Designing a minibinder for a dinoflagellate ADF-H domain

A methionine on one of the target's helices sits at the middle of this binding site, with a valine, two lysines and a serine nearby. The target is an ADF-H domain-containing protein from Dinophyceae, and the binder is an 85-residue minibinder. All structures and effects on binding here are computed by a model, not measured.

Target sequence: MAVSGVKVDDTCLEAYTEIKMGKKLRFVLFKIEDKTNIVVERKEEKTDGSTGWDAFVEAVPDAEPRYALIEVDYKTEDGRDQSKLTFVFWSPDDGPVKEKMLYASTKDTIKKKFTGIMKEVQANDKGDLEYKNILELMLRK

Starting binder: GLVDKIIAKIEEALSVVKEPEPDPERIYRLMVQAFDLAELAGLSKKTVKKLFKLALKLIDLKASKEEKIEATKKAIELMKEVKNN

This is the structural model for those sequences.
């Protein structure tokens, strides 16, 4: 239980298992419902020939925080295909401060449920979510 | 005024941070109340963003007591600057 009193709904761990093990999902969005529970808001499947990154950026609300899991596909500098399951904390600068505080205080509670996360990204505007910036993070050690 | 009330809430949060076993829920609630007052006071977006960044340190369970005290003092200084302008 987070300091805010928010709990993680069991469906969040189910969605985590699904994206981690099932390899069919591109991303999962989570939100805090009624200041009481983190719930699954949306699941998006992979599409052949697409990174799905544009769909993910479109799916996050402009001015509301969210958590997300996304399977980031990329090529290494030597051309090998790689994937990293990435936790995204979307905390938009234009979002309501009390909502941002609620999500910030709850973040570690949900993250600790997701033991196989390879990267964590905090994004405060849609520029932080430009694919070139994400690719840079994936290629760093 | 409203700014004085914001300062009072942050000073109360400083007192809680300094306790031997600080209550993190009480710190969280005091800062929520400070932001309610900041909205009523009509503080600029820039000022609210600065206060928010400092509040993140206060509610971070991984931050040291010393880091929380410093952030709280900076928040008080920020509000005193607002009051004088």
């Amino acid at each position: 239980m987070a300091v805010s009193g928010v709990k993680v709904d069991d469906t969040c761990l189910e969605a985590y298992t699904e994206i981690k093990m099932g390899k069919k999902l591109r991303f999962v969005l989570f939100k805090i419902e009624d200041k009481t529970n983190i719930v699954v808001e949306r699941k998006e499947e992979k599409t052949d020939g697409s990174t799905g990154w544009d769909a993910f950026v479109e799916a996050v609300p402009d001015a509301e925080p969210r958590y997300a899991l996304i399977e980031v596909d990329y090529k290494t500098e030597d051309g090998r295909d790689q994937s990293k399951l990435t936790f995204v904390f979307w905390s938009p600068d234009d979002g309501p401060v009390k909502e941002k505080m609620l999500y910030a205080s709850t973040k570690d509670t949900i993250k600790k449920k997701f033991t196989g996360i390879m990267k964590e990204v905090q994004a405060n505007d849609k520029g932080d979510l430009e694919y070139k910036n994400i690719l840079e993070l994936m290629l760093r050690k | 005024g409203l700014v004085d009330k914001i300062i009072a809430k942050i000073e109360e949060a400083l007192s809680v941070v300094k306790e031997p076993e600080p209550d993190p829920e009480r710190i969280y609630r005091l800062m929520v109340q400070a932001f309610d007052l900041a909205e009523l006071a009509g503080l600029s977006k820039k000022t609210v963003k600065k206060l928010f960044k400092l509040a993140l340190k206060l509610i971070d369970l991984k931050a040291s007591k010393e880091e929380k005290i410093e952030a709280t003092k900076k928040a008080i200084e920020l509000m005193k600057e607002v009051k004088n302008n």

On the binder's second helix, P24 rests against target V3, Y28 covers S4, M101 and S105, F35 meets V97 and M101, and D36 forms a salt bridge with K98. On its third helix, F52 lies against target V97, K100 and M101, and I59 against M101 and S105. Each candidate makes substitutions in the working design, meaning the best binder so far.

1. Y28K with F52L is predicted to be harmful. The tyrosine ring spans target S4, M101 and S105, whereas the thin, charged lysine only grazes V3 and S105. Binder L52 keeps the phenylalanine's partners, so the loss of the ring at 28 is the likelier cause.

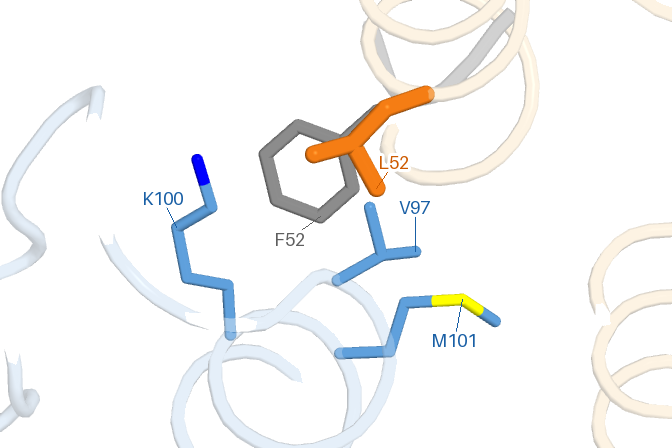
F52L beside target V97, K100 and M101, with the old side chain gray, the new one orange and target residues blue. These views use one predicted model apiece and draw its polar contacts as dashes; some don't hold up in repeat predictions, and the text doesn't count them.

2. With K45P and L56P, predicted affinity falls sharply. Neither original residue does much at the interface, although L56 brushes target A104, yet the binder can no longer be placed reliably. Proline lacks the backbone hydrogen a helix needs, so these substitutions probably disrupt the third helix.

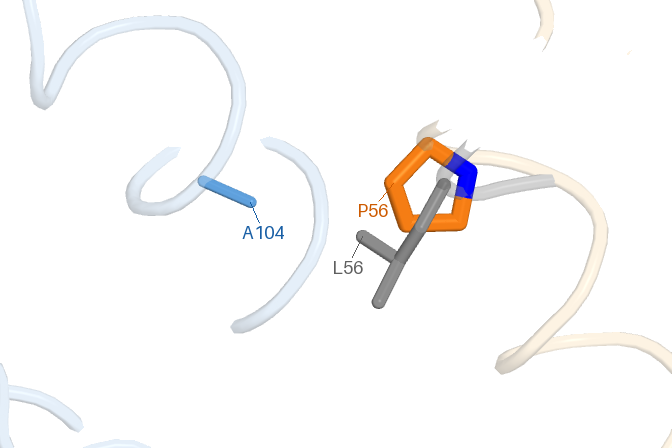
L56P near target A104, with the candidate laid onto the earlier design's pose.

3. P24F and K49N are predicted to be harmless but bring no gain, and neither is kept. Despite its size, phenylalanine engages target V3 less than proline does. Position 49 trades a faint contact with target D93 for faint ones with V97 and K100.

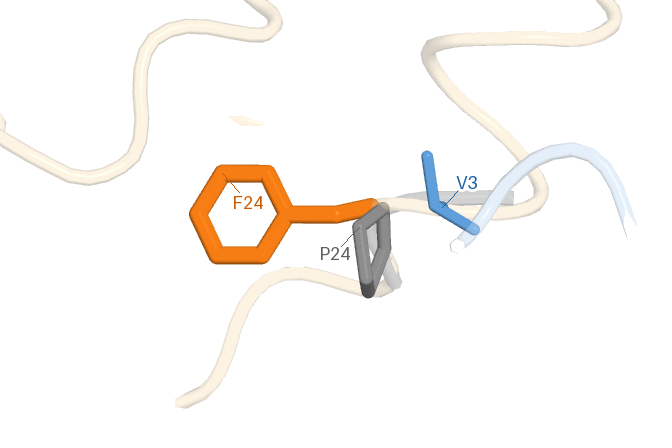
P24F beside target V3.

4. Y28H plus I59V lowers predicted affinity. Histidine keeps the tyrosine's partners, adds target V3 and hydrogen-bonds to S105, while valine retains M101 and S105 and adds A104. These contacts do not explain the decline.

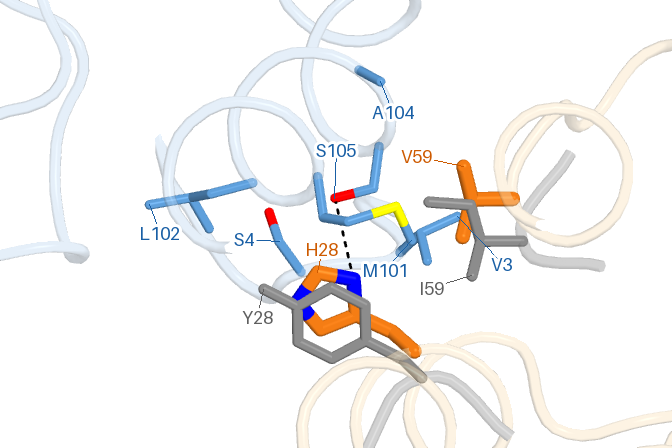
Y28H and I59V among target V3, S4, M101, L102, A104 and S105.

5. The pairing of V32Q and F35V is predicted to be very harmful, leaving no dependable binding arrangement. Valine may be too short to replace the ring over target V97 and M101, and glutamine brings a polar group close to the same greasy patch. Either could be responsible.

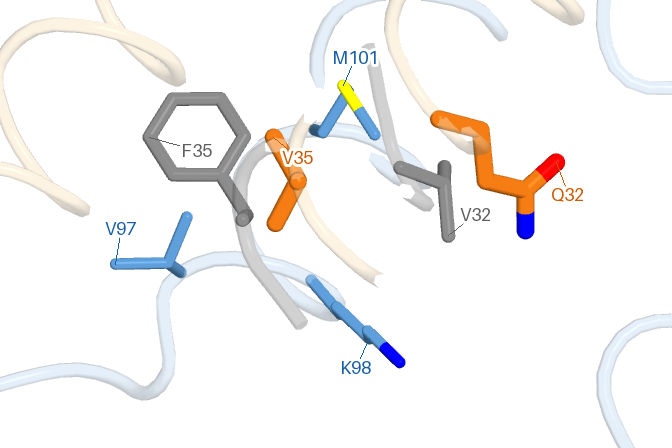
F35V and V32Q with target V97, K98 and M101.

6. When F52I accompanies K62S, predicted affinity falls. Isoleucine holds target V97 and M101 but loses K100, perhaps because it branches close to the backbone and fills the space differently. Binder position 62, in a loop, only skims target D108 before and after.

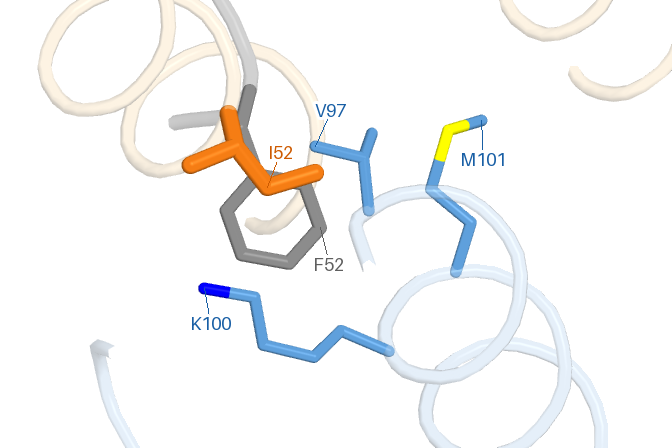
F52I beside target V97, K100 and M101.

7. Y28F and D36E together are predicted to be harmful. Phenylalanine keeps the tyrosine's neighbors and adds target V3 and L102, and glutamate preserves the salt bridge to K98. The contacts offer no clear reason for the result.

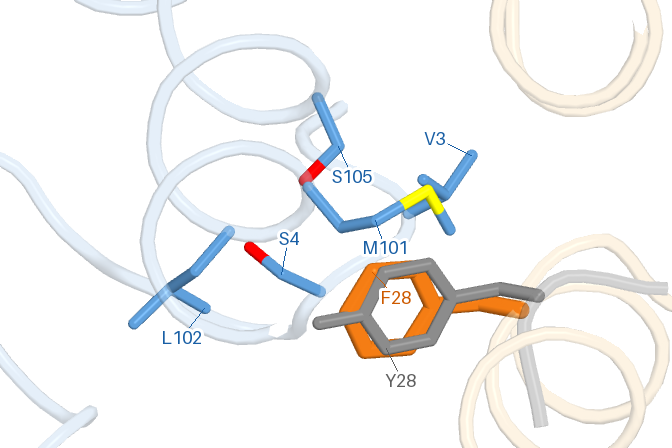
Y28F among target V3, S4, M101, L102 and S105.

8. E25D and D36Q bring a steep fall in predicted affinity, and the binder's placement becomes uncertain. E25 has only a glancing contact with target V3, whereas D36 pairs with target K98. Neutral glutamine cannot form that salt bridge, making it the stronger suspect.

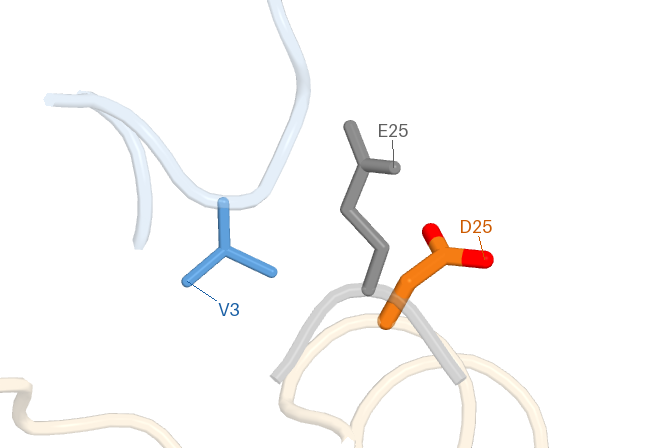
E25D near target V3.

9. This candidate carries K49R, I59V and K62R, and its predicted affinity falls. The arginines turn marginal contacts into salt bridges, R49 with target D94 and R62 with D108, but R62 also approaches the positive K107 and K111. Repulsion may outweigh the gains, or the smaller V59 may fit target M101 and S105 less snugly.

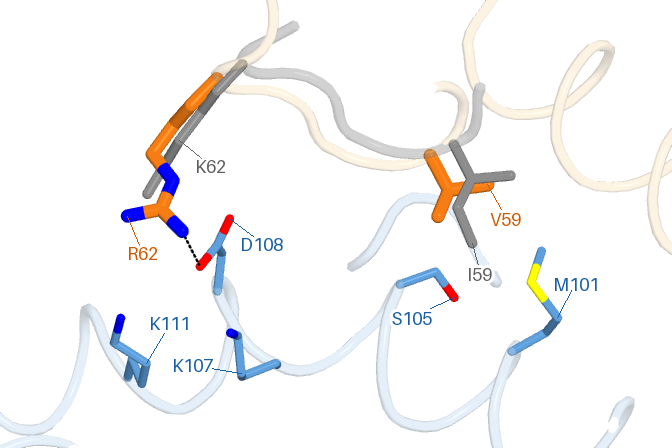
I59V and K62R with target M101, S105, K107, D108 and K111.

10. F35W combined with I59S is predicted to do serious harm, and no trustworthy complex emerges. Both original residues lie against target M101. Tryptophan may crowd that patch, while small, polar serine gives up hydrophobic surface.

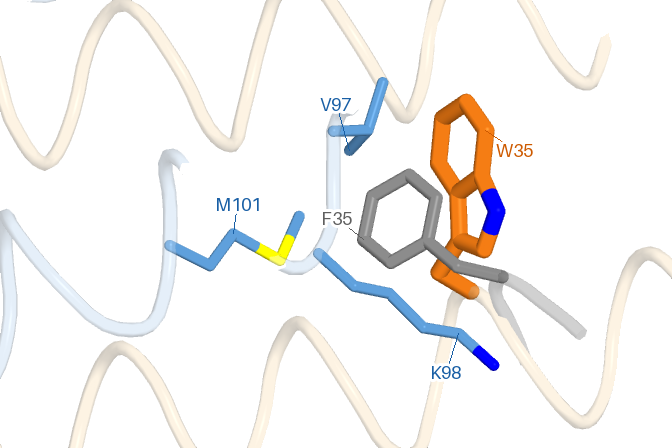
F35W with target V97, K98 and M101.

11. With V32M and F52L, predicted affinity rises, and both substitutions enter the working design. Valine scarcely reaches target K98 and M101, but the longer, flexible methionine settles against both. Leucine again keeps target V97, K100 and M101. The added reach at 32 is a plausible explanation, though it is not tested alone.

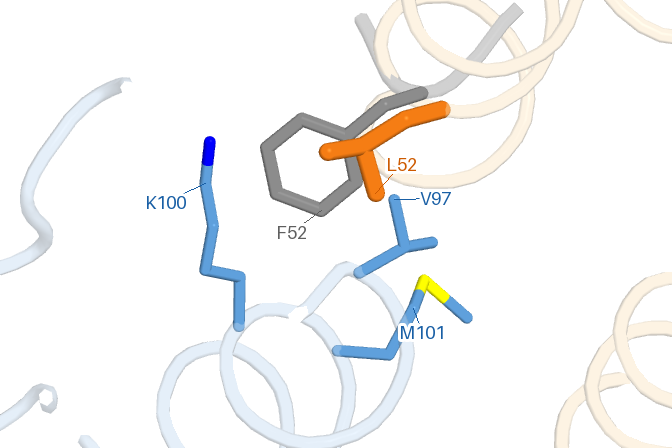
F52L beside target V97, K100 and M101.

12. P24F, M32E and F35I are predicted to be harmful as a group. Position 24 stays against target V3, but E32 retains only K98 and I35 only V97. Both lose target M101, as does binder I59, which suggests that uncovering this methionine is costly.

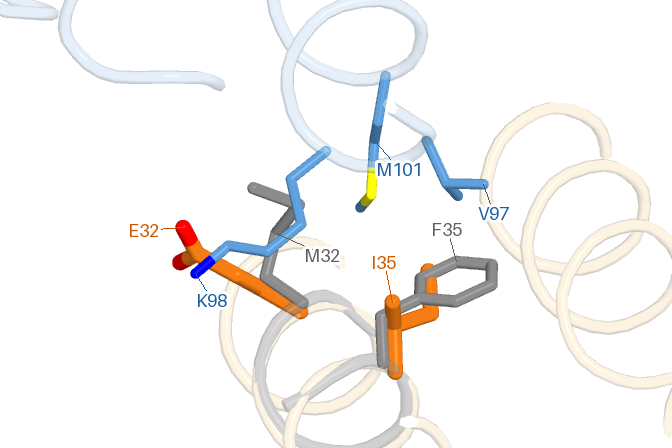
F35I and M32E with target V97, K98 and M101.

13. E25Q and A55F are predicted to be helpful, and the working design takes both. Glutamine sits against target V3, which glutamate only brushes. Phenylalanine offers target M101 a larger surface than alanine does, and binder M31 now meets M101 too. Closer packing at either spot could account for the gain.

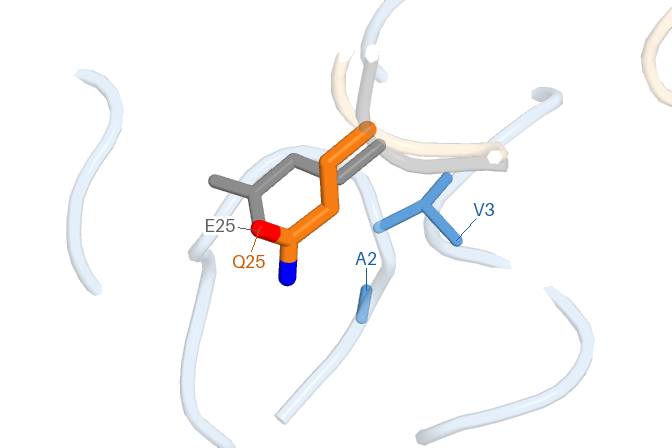
E25Q beside target A2 and V3.

14. After M32V and F55H, predicted affinity falls a long way. Histidine keeps target M101 and hydrogen-bonds to S105, and binder E39 gains a salt bridge to K98. However, valine hardly reaches M101, and binder M31, L56 and I59 all lose it. The polar gains apparently cannot replace that hydrophobic cover.

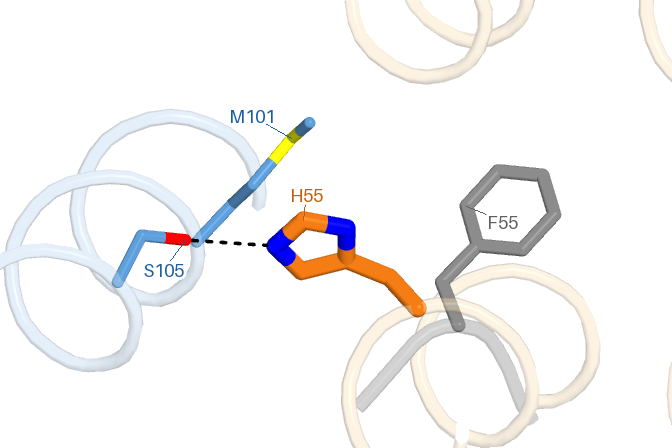
F55H beside target M101 and S105.

15. Y28F with L61K leaves predicted affinity about level, so the working design stands. Phenylalanine adds target L102 to the tyrosine's contacts, and lysine converts simple contact with target D108 into a salt bridge. Both may be neutral, or their effects may cancel.

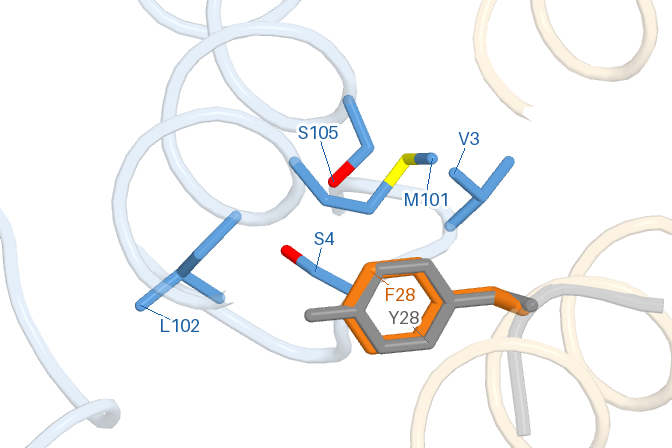
Y28F among target V3, S4, M101, L102 and S105.

16. F35W, L56M and I59V are predicted to be strongly harmful. Tryptophan loses target K98, methionine shifts from target M101 to K100 and A104, and valine keeps only S105. Binder Y28 also slips off M101, and V48 off V97, so the hydrophobic center seems to loosen broadly.

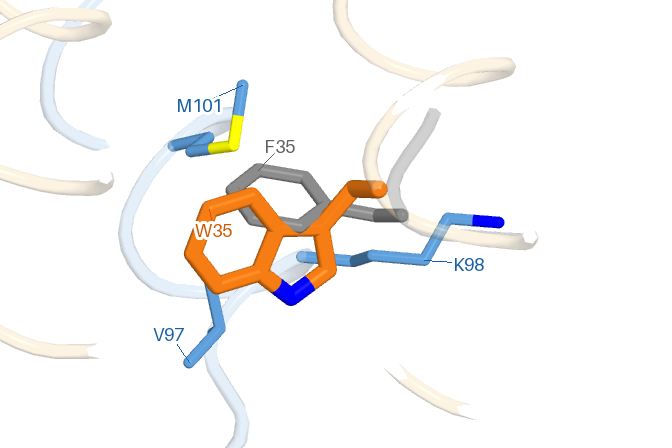
F35W with target V97, K98 and M101.

17. A13V, Q25F and L61K raise predicted affinity, and all three are kept. Position 13 makes no lasting target contact in either form. Phenylalanine gives target V3 a more hydrophobic partner than glutamine, and K61 again bridges to D108. Binder Y28 gains V3, although it and F55 lose M101. Better packing around V3 may contribute, but no substitution is isolated.

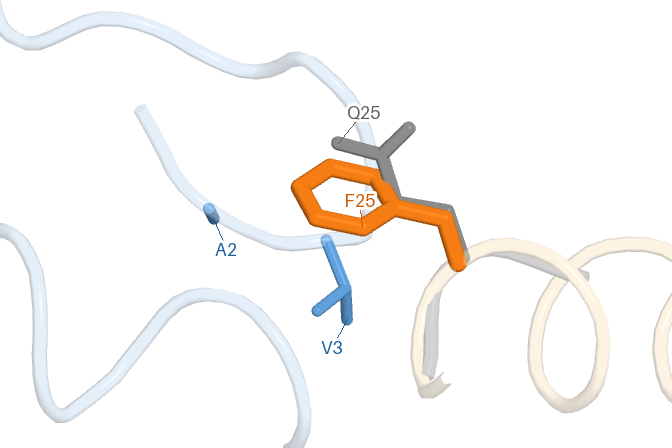
Q25F beside target A2 and V3.

Candidate 17 is the best design overall, with predicted affinity far above that of the starting binder. It carries A13V, E25F (by way of glutamine), V32M, F52L, A55F and L61K, and its interface is modelled with confidence.

Final binder: GLVDKIIAKIEEVLSVVKEPEPDPFRIYRLMMQAFDLAELAGLSKKTVKKLLKLFLKLIDKKASKEEKIEATKKAIELMKEVKNN

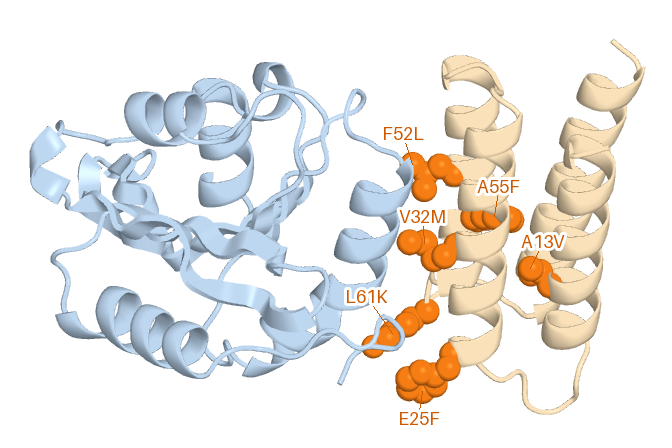
The final complex, with the target pale blue, the binder pale orange and side chains that differ from the start shown as orange spheres.

The predictions favor, above all, a hydrophobic collar around target M101 and neighboring V97. Binder M31, M32, F35, V48, L52, L56 and I59 supply it. The best fit uses a long nonpolar side chain at 32, phenylalanine at 35, leucine at 52 and isoleucine at 59. Every candidate that alters 35 or 59 fares worse, though always alongside other substitutions.

Beside this center, the favored design sets P24 and the aromatic F25 and Y28 against target V3, with Y28 also covering S4 and S105. Complementary charges line the rim: binder D36 meets target K98, K49 meets D94 and K61 meets D108.

The predictions argue against prolines within the third helix, lysine or histidine at 28, loss of the negative charge at 36, and an arginine close to target K107 and K111. They also warn against judging a design by its new hydrogen bonds and salt bridges, since several candidates gain these and still lose predicted affinity.